# Mutations in an antibody Fv modelled against mouse Stard4

The target is mouse StAR-related lipid transfer protein 4 (Stard4), a sterol carrier. The site spans a lysine-rich strand, the C-terminal helix and neighbouring loops.

Target sequence: ASISTKLQNTLIQYHSIKEDEWRVAKKVKDVTVWRKPSEEFNGYLYKAQGVMDDVVNNVIDHIRPGPWRLDWDRLMTSLDVLEHFEENCCVMRYTTAGQLLNIISPREFVDFSYTVGYEEGLLSCGVSVEWSETRPEFVRGYNHPCGWFCVPLKDSPSQSLLTGYIQTDLRGMIPQSAVDTAMASTLANFYSDLRKGLR

Starting Fv: VH: QVQLQESGPGLVKPSQTLSLTCTVSGYSISSGYYWGWIRQHPGKGLEWIGSIYHSGSTYYNPSLKSLVTISADTSKNQFSLKLSSVTAADTAVYYCAREVDYYDAEGYMDVWGQGTTVTVSS VL: DIQMTQSPSSVSASVGDRVTITCKASQGINSYLAWYQQKPGKAPEPLIYAASYLQSGVPSRFSGSGSGTDFTLTISSLQPEDFATYYCQQSYSTPYTFGQGTKLEIK

Backbone model:
């Protein structure tokens, strides 16, 4: 309860950050990615935004832990729900593919996931938690508070506006330029892959 | 081994519609990637025209948006370009290309066709 | 639209020379830059993506560097098959745009 409330409040705070604090990092195919320095770690907080051609519930159901995520997300290589608490929150463990000719080797994350109402739509948010089991084929990364806001698009009831806030510490020994390049590209690809996966 | 091949008429009269087709072999266009058209003007550089995802999502260069249509026919493993109301300025070599659709290589054209010359002349 | 400007427009060099070609973007594009090689009468061929990552099969004498607005393609020891025109391309934002090209000629 307190972790979910704190997480939700943090994401709402990010959603209130003024536009002039953000710098564009990538802008392709009707998706814009911005960034600003993170207050959580030595890295960036990323914001992404784009329109989805589906209703809020279906968009978020494809993002939150569930049966659809591995069907469309080419970066995510596995997803296990480790603990269920309520229908709207769990602990999940997921892994990611290598990037940039494996300069970023495969990662794993163990995250608390929480989905809740936000205005006329939904917020699906998460943060990494302590988990003692590690696996040698993966580097354990850490997601600082992150999440996806999805609200109906005004005047277009079959569409929704999807806004994400992501701040991932990939850990390990990675050149910072590779991290910066991979993060903005990953967010843009998230939208294009999700669009391909929505029915 | 992925191969792309452009086809279509090499001569088009002004005000008509230029129509080109790219045939893809060695990869199914329904399996991923964006599929794009790039042209190269005489004495000038390369110009991205637009790209399509096989499900029909298209992205066009704004300078051409009202004149261009890109479409895909997954049953024939082909995608096509139509450019309406052509002028002499549309004379160019037209290339089709496979556009990488994920990771840090997004927007990078990793396979190109051989190109087809289109001349717009009265 | 992001304008990409290459320098020089042409360069004459001999086999074995080290050659450097530059590309400048009209605004910051982080590292979202590709390089292509085009031989006469042929389509461009991919060389480098994300400023510095070599396409599979590209010889190691090619290297790329830069971020932000200023980018460089370097050929460390020029070979006869490297005489071609080189283009940069940004993938930071759509529309994708290309430099005007740099022609590398035999001295």
């Amino acid at each position: 309860a307190s972790i979910s409330t704190k997480l939700q409040n943090t994401l709402i705070q990010y959603h209130s950050i003024k536009e002039d604090e953000w710098r564009v990092a990538k802008k392709v195919k009707d998706v814009t990615v911005w960034r600003k320095p993170s207050e959580e770690f030595n890295g960036y907080l990323y914001k992404a935004q784009g329109v989805m051609d589906d209703v809020v519930n279906n968009v978020i159901d494809h993002i939150r832990p569930g049966p659809w995520r591995l069907d469309w997300d080419r970066l995510m290589t596995s997803l296990d729900v480790l603990e269920h608490f309520e229908e709207n929150c769990c602990v999940m463990r997921y892994t990611t593919a290598g990037q940039l000719l494996n300069i970023i080797s495969p990662r794993e994350f163990v995250d608390f996931s929480y989905t809740v109402g936000y205005e006329e739509g939904l917020l699906s948010c998460g943060v990494s938690v302590e988990w003692s089991e590690t696996r040698p084929e993966f580097v354990r990364g850490y997601n600082h508070p992150c999440g996806w806001f999805c609200v109906p698009l005004k005047d277009s009831p079959s569409q929704s506006l999807l806004t994400g806030y992501i701040q991932t510490d990939l850990r390990g020994m990675i050149p910072q330029s590779a991290v910066d390049t991979a993060m903005a590209s990953t967010l843009a690809n998230f939208y294009s892959d999700l669009r391909k996966g929505l029915r | 081994q992925v191969q792309l091949q452009e086809s279509g008429p090499g001569l088009v009269k002004p005000s008509q519609t230029l129509s080109l087709t790219c045939t893809v072999s060695g990869y199914s266009i329904s399996s991923g990637y964006y599929w794009g058209w790039i042209r190269q003007h005489p004495g000038k550089g390369l110009e991205w025209i637009g790209s399509i995802y096989h499900s029909g999502s298209t992205y066009y260069n704004p300078s051409l948006k009202s004149l261009v249509t890109i479409s895909a026919d997954t049953s024939k493993n082909q995608f096509s370009l139509k450019l309406s109301s052509v002028t002499a300025a549309d004379t160019a070599v037209y290339y089709c290309a496979r556009e990488v659709d994920y990771y840090d290589a997004e927007g990078y054209m990793d396979v190109w066709g051989q190109g087809t010359t289109v001349t717009v002349s009265s | 639209d992001i304008q990409m400007t290459q320098s020089p427009s042409s360069v004459s060099a001999s086999v074995g020379d080290r050659v450097t070609i530059t590309c400048k973007a009209s605004q910051g594009i982080n590292s979202y830059l590709a390089w292509y090689q085009q031989k006469p009468g042929k389509a461009p061929e991919p060389l480098i993506y994300a400023a510095s990552y070599l396409q599979s099969g590209v010889p190691s004498r090619f290297s790329g560097s830069g971020s932000g607005t200023d980018f460089t393609l370097t050929i460390s020891s020029l070979q006869p098959e490297d005489f071609a025109t080189y283009y940069c391309q940004q993938s930071y934002s759509t529309p994708y745009t290309f430099g005007q090209g740099t022609k590398l000629e035999i001295k």

All structures, and all judgements of whether a mutation strengthens, weakens or preserves binding, are computed rather than measured. The prefixes H: and L: mark the antibody's heavy and light chains, and unprefixed residues belong to Stard4. Numbering is sequential along each chain and follows no antibody scheme. Each mutant is built on and compared with the current lead, initially the starting Fv.

## Mutant 1: H:D104W, H:A105S

H:D104W with H:A105S is predicted to bind worse. The tryptophan keeps the aspartate's contact with L100 and adds T181, while neither residue at H:105 steadily touches the target. The added contact does not explain the decline.

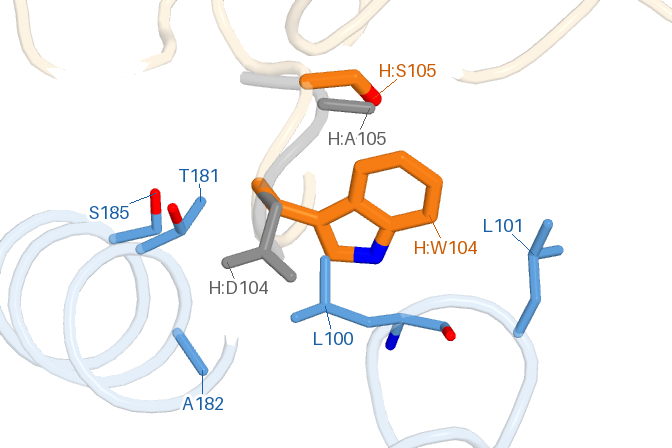
H:D104W and H:A105S near L100 and T181, with old side chains gray, new ones orange and target residues blue. Throughout, dashed lines are the polar contacts of just the one model drawn; only those that persist from model to model count as bonds in the text.

## Mutant 2: H:A105S, L:N30H, L:S31N

With H:A105S, L:N30H and L:S31N, the modelled interaction gets much weaker. Beforehand, L:N30 hydrogen-bonds to the A25 backbone and L:S31 grazes T181. The mutant cannot be placed reliably, so its contacts are unknown.

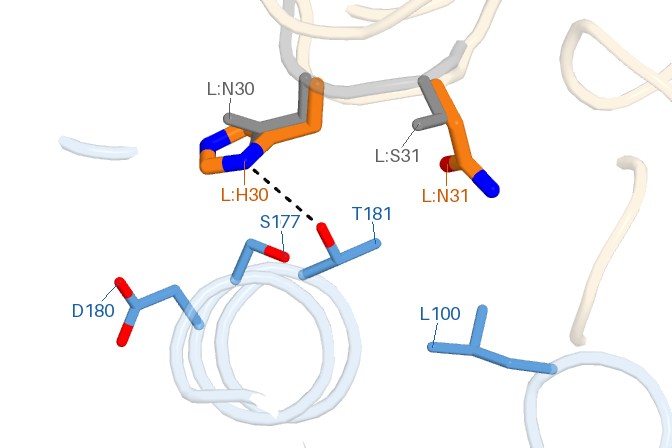
L:N30H and L:S31N near S177, D180 and T181, with the old binder overlaid on the new pose.

## Mutant 3: H:Y34F, H:A105S, L:S91A

The predicted effect of H:Y34F, H:A105S and L:S91A is slightly negative. H:Y34 lies against K29 and K196, whereas phenylalanine retains only K29, suggesting that the hydroxyl extends its reach. The L:91 backbone still bonds to K26, but hydrogen bonds to S185 and N189 disappear elsewhere.

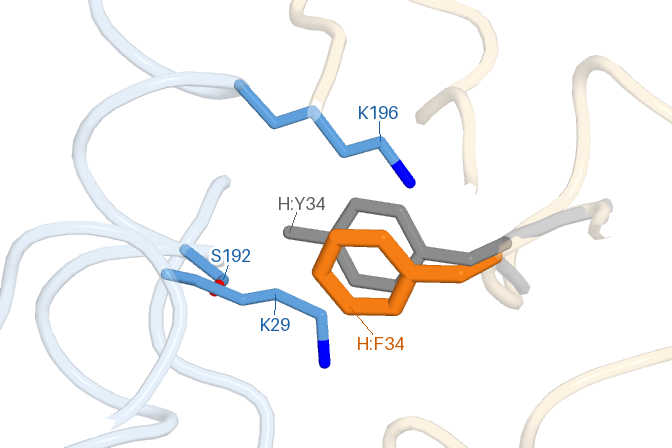
H:Y34F with K29, S192 and K196.

## Mutant 4: H:S57E, L:S91A, L:S93E

H:S57E, L:S91A and L:S93E together are predicted to be beneficial, and this mutant becomes the current lead. H:57, previously without a stable contact, forms a salt bridge with R195. The light-chain positions keep their contacts with K26 and K27. Added negative charge plausibly suits these basic surroundings.

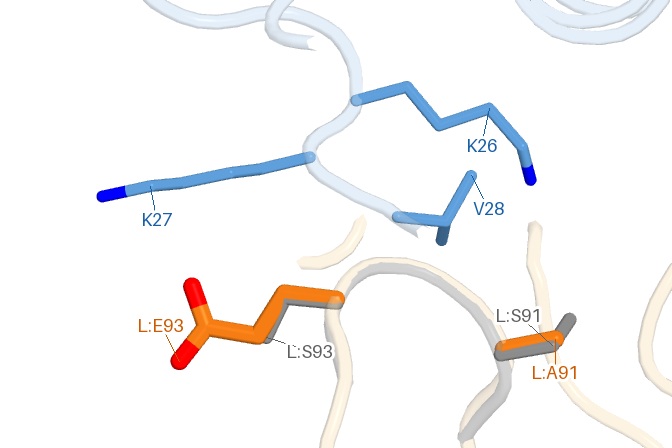
L:S91A and L:S93E beside K26, K27 and V28.

## Mutant 5: H:A105T, L:A91S, L:Y92W

The Fv carrying H:A105T, L:A91S and L:Y92W is less likely to bind, by the model. L:Y92 lies along V24 to K26 and pairs its backbone with that of K27. Tryptophan gives up this pairing, bonds to the A25 backbone and reaches T181 and A184. The pose shifts, L:91 releases K26, and the salt bridge from H:D101 to R74 breaks, losses that may outweigh the gains. H:105 remains unengaged.

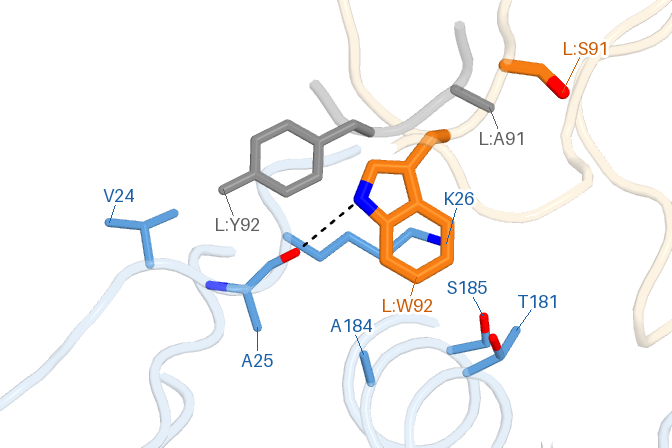
L:Y92W and L:A91S near A25, K26, T181 and A184.

## Mutant 6: H:A105Y

H:A105Y alone is predicted to be probably deleterious and is not kept. Unlike alanine, tyrosine rests against T181, and H:E106 gains a salt bridge with K26. These gains leave the result unexplained.

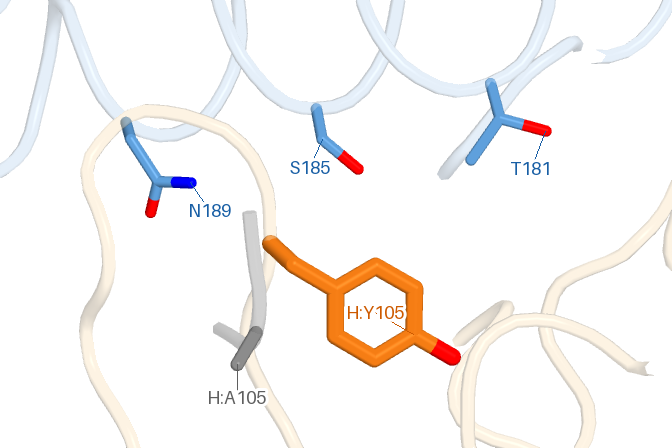
H:A105Y with T181, S185 and N189.

## Mutant 7: H:E57S, H:Y102S, H:A105S, L:A91S, L:E93S

Combining H:E57S, H:Y102S, H:A105S, L:A91S and L:E93S makes the modelled interaction stronger. Three of these undo mutant 4, so the new lead differs from the start only by H:Y102S and H:A105S. H:Y102 merely brushes R74 and N189, whereas H:S102 bonds to N189 through its backbone. The smaller residue may let CDR-H3 settle against the helix. The R195 salt bridge is lost, while L:91 and L:93 keep their contacts.

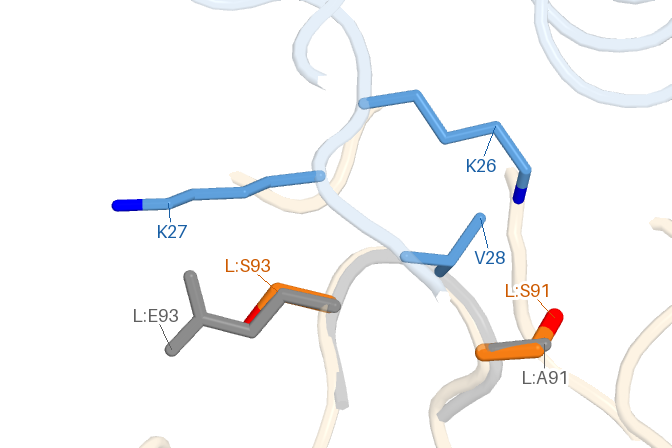
L:A91S and L:E93S beside K26, K27 and V28.

## Mutant 8: L:N30W, L:Y92W

L:N30W plus L:Y92W is predicted to be neutral, leaving the lead unchanged. L:30 trades its A25 hydrogen bond for packing against S177, D180 and T181, and L:W92 again reaches the helix at the expense of K27. Lost heavy-chain bonds to S192 and N189 may offset the new packing.

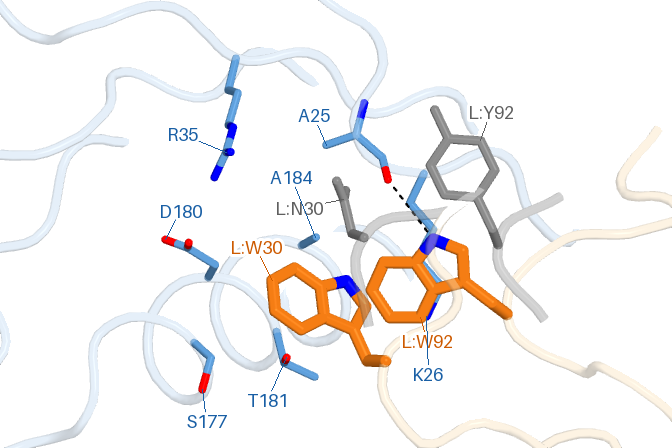
L:Y92W and L:N30W near K26, D180, T181 and A184.

## Mutant 9: L:N30Y, L:S93Y

Pairing L:N30Y with L:S93Y has a negative predicted effect. L:30 leaves the A25 backbone for D180 and T181, while L:93 extends from K27 to cover K26 too. The cost may lie in the heavy chain, where H:Y34 loses S192 and H:Y59 loses D30.

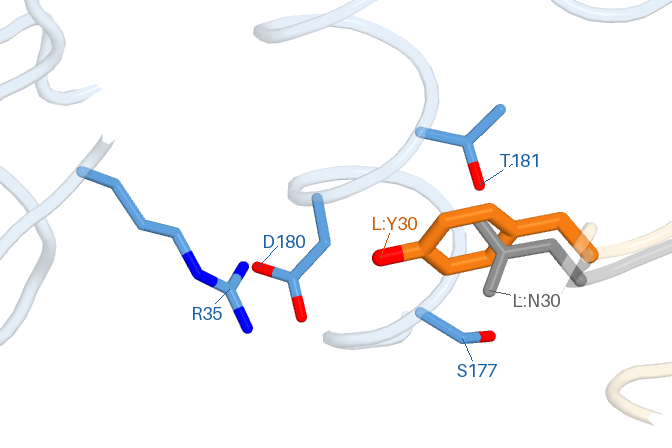
L:N30Y near D180 and T181, with the old binder overlaid on the new pose.

## Mutant 10: H:S57E, H:S102Y, L:S93E

With H:S57E, H:S102Y and L:S93E, the Fv is predicted to bind far worse. H:E57 only skims R195 and its neighbours this time, and L:93 stays against K27. Both H:102 and H:Y103 lose backbone bonds to N189. Since both glutamates appear in the favourable mutant 4, the tyrosine is the likelier cause.

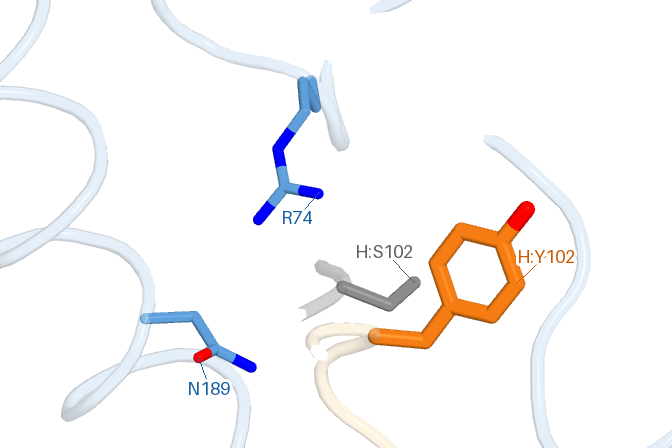
H:S102Y with R74 and N189.

## Mutant 11: H:V100P, H:S102Y

H:V100P with H:S102Y is predicted to be strongly deleterious. H:102 exchanges its N189 bond for contact with R74, and H:D101 loses its backbone bond to R74 and its salt bridge with K196. Neither residue at H:100 engages the target, but rigid proline and bulky tyrosine may reshape the loop.

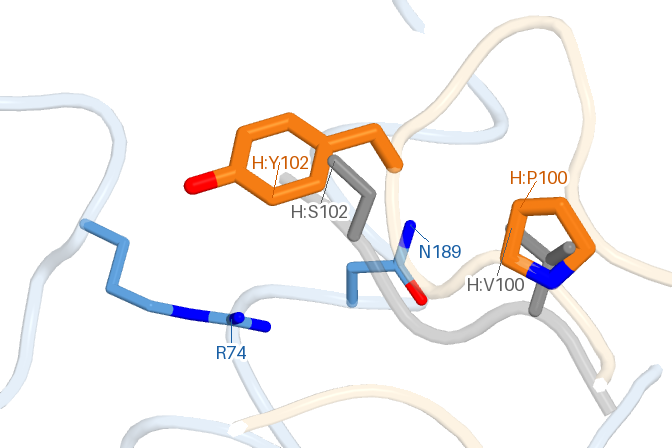
H:S102Y and H:V100P with R74 and N189.

## Mutant 12: H:S57N, L:N30Y, L:Y92W

The mutant with H:S57N, L:N30Y and L:Y92W is predicted to bind better and becomes the current lead. H:N57 reaches R195, which serine does not. L:30 moves from A25 to D180 and T181, while L:W92 gives up V24 and K27 to span K26, T181 and A184. H:Y103 also gains helix contacts. Both light-chain mutations appear earlier without overall benefit, so their value seems to depend on context.

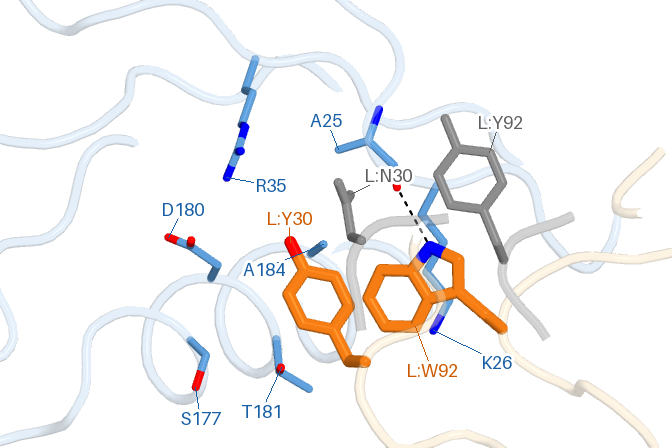
L:Y92W and L:N30Y near K26, D180, T181 and A184.

## Mutant 13: H:S102E, L:S93Y

H:S102E and L:S93Y have a slightly positive predicted effect and are carried forward. H:102 goes from grazing R74 to having no stable contact. L:Y93 replaces a hydrogen bond to the K27 backbone with packing against K26 and K27, whose long aliphatic stems may suit a ring.

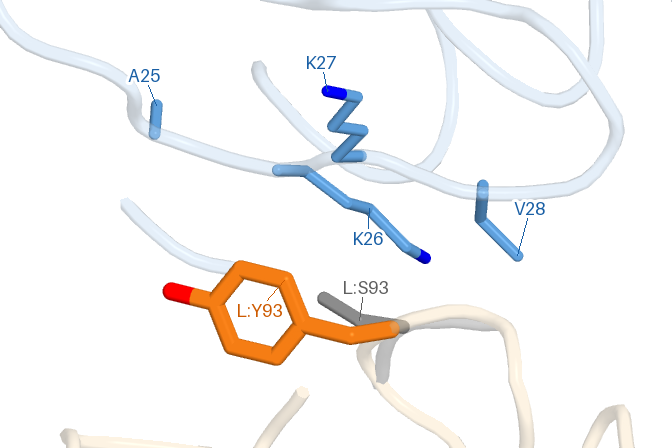
L:S93Y beside K26 and K27.

## Mutant 14: H:Y53D, L:Y93W

H:Y53D and L:Y93W leave predicted binding about the same and are not adopted. Aspartate preserves the K196 contact without forming a salt bridge, and tryptophan additionally covers V24 and A25. H:Y59 loses D30 and R195, perhaps cancelling the gain.

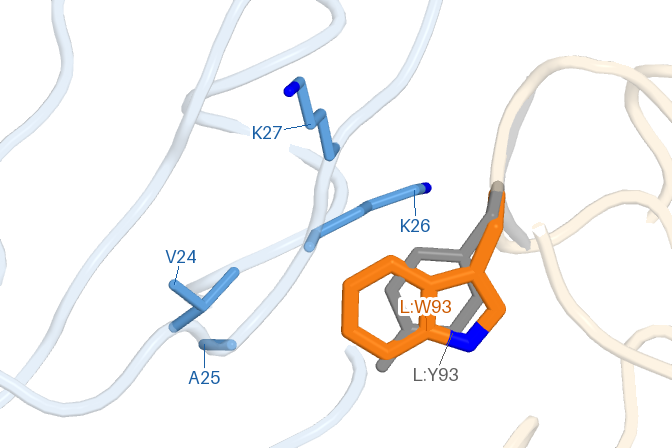
L:Y93W along V24, A25, K26 and K27.

## Mutant 15: H:Y59W, H:D104H, L:W92D

The modelled interaction gets weaker with H:Y59W, H:D104H and L:W92D, so the lead stands. H:59 keeps K29 but loses D30 and its R195 hydrogen bond. H:104, previously just brushing L100 and L101, gains bonds to Q99 and S185. L:D92 forms a salt bridge with K26 and pairs with the K27 backbone but abandons the helix. The new polar contacts apparently cannot replace the lost packing.

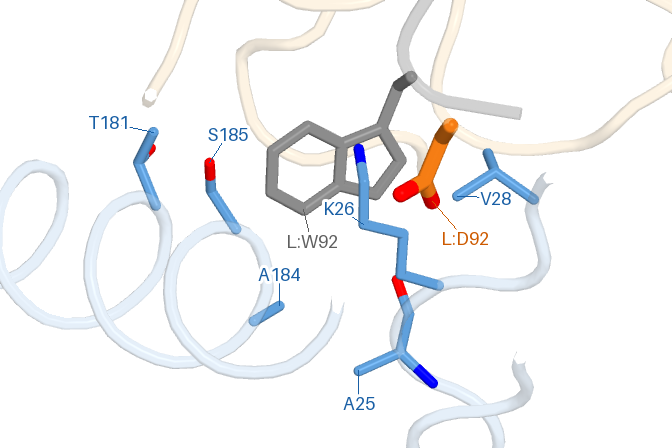
L:W92D near K26, T181, A184 and S185.

## The final design and what the site favours

Mutant 13 is the best design overall and is predicted to bind far better than the start. It carries H:S57N, H:Y102E, H:A105S, L:N30Y, L:Y92W and L:S93Y.

Final Fv: VH: QVQLQESGPGLVKPSQTLSLTCTVSGYSISSGYYWGWIRQHPGKGLEWIGSIYHSGNTYYNPSLKSLVTISADTSKNQFSLKLSSVTAADTAVYYCAREVDEYDSEGYMDVWGQGTTVTVSS VL: DIQMTQSPSSVSASVGDRVTITCKASQGIYSYLAWYQQKPGKAPEPLIYAASYLQSGVPSRFSGSGSGTDFTLTISSLQPEDFATYYCQQSWYTPYTFGQGTKLEIK

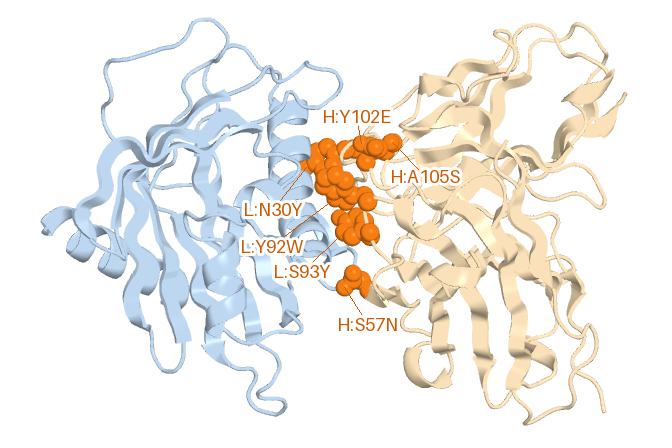
The final complex, with Stard4 pale blue, the Fv pale orange and side chains that differ from the start as orange spheres.

The predictions favour an acidic CDR-H3 facing the target's basic residues: H:E99 pairs with K29, H:D101 with R74 and K196, and H:E106 with K26. Tyrosines at H:34, H:59, H:103 and L:32 supply packing, and the L:T94 backbone pairs with the strand at K27. Most of these positions are never varied, so their roles rest on modelled contacts.

In the light chain, the favoured arrangement is a set of aromatics, with L:Y30 on the helix, L:W92 bridging helix and strand, and L:Y93 on the lysines. It is accompanied by a polar H:N57 against R195, and none of these mutations is tested alone.

The predictions argue against restoring tyrosine at H:102 and, less directly, against proline at H:100, bulky rings at H:104 or H:105, and aspartate at L:92. Extra contacts alone do not reliably improve predicted binding, particularly when existing bonds are lost elsewhere.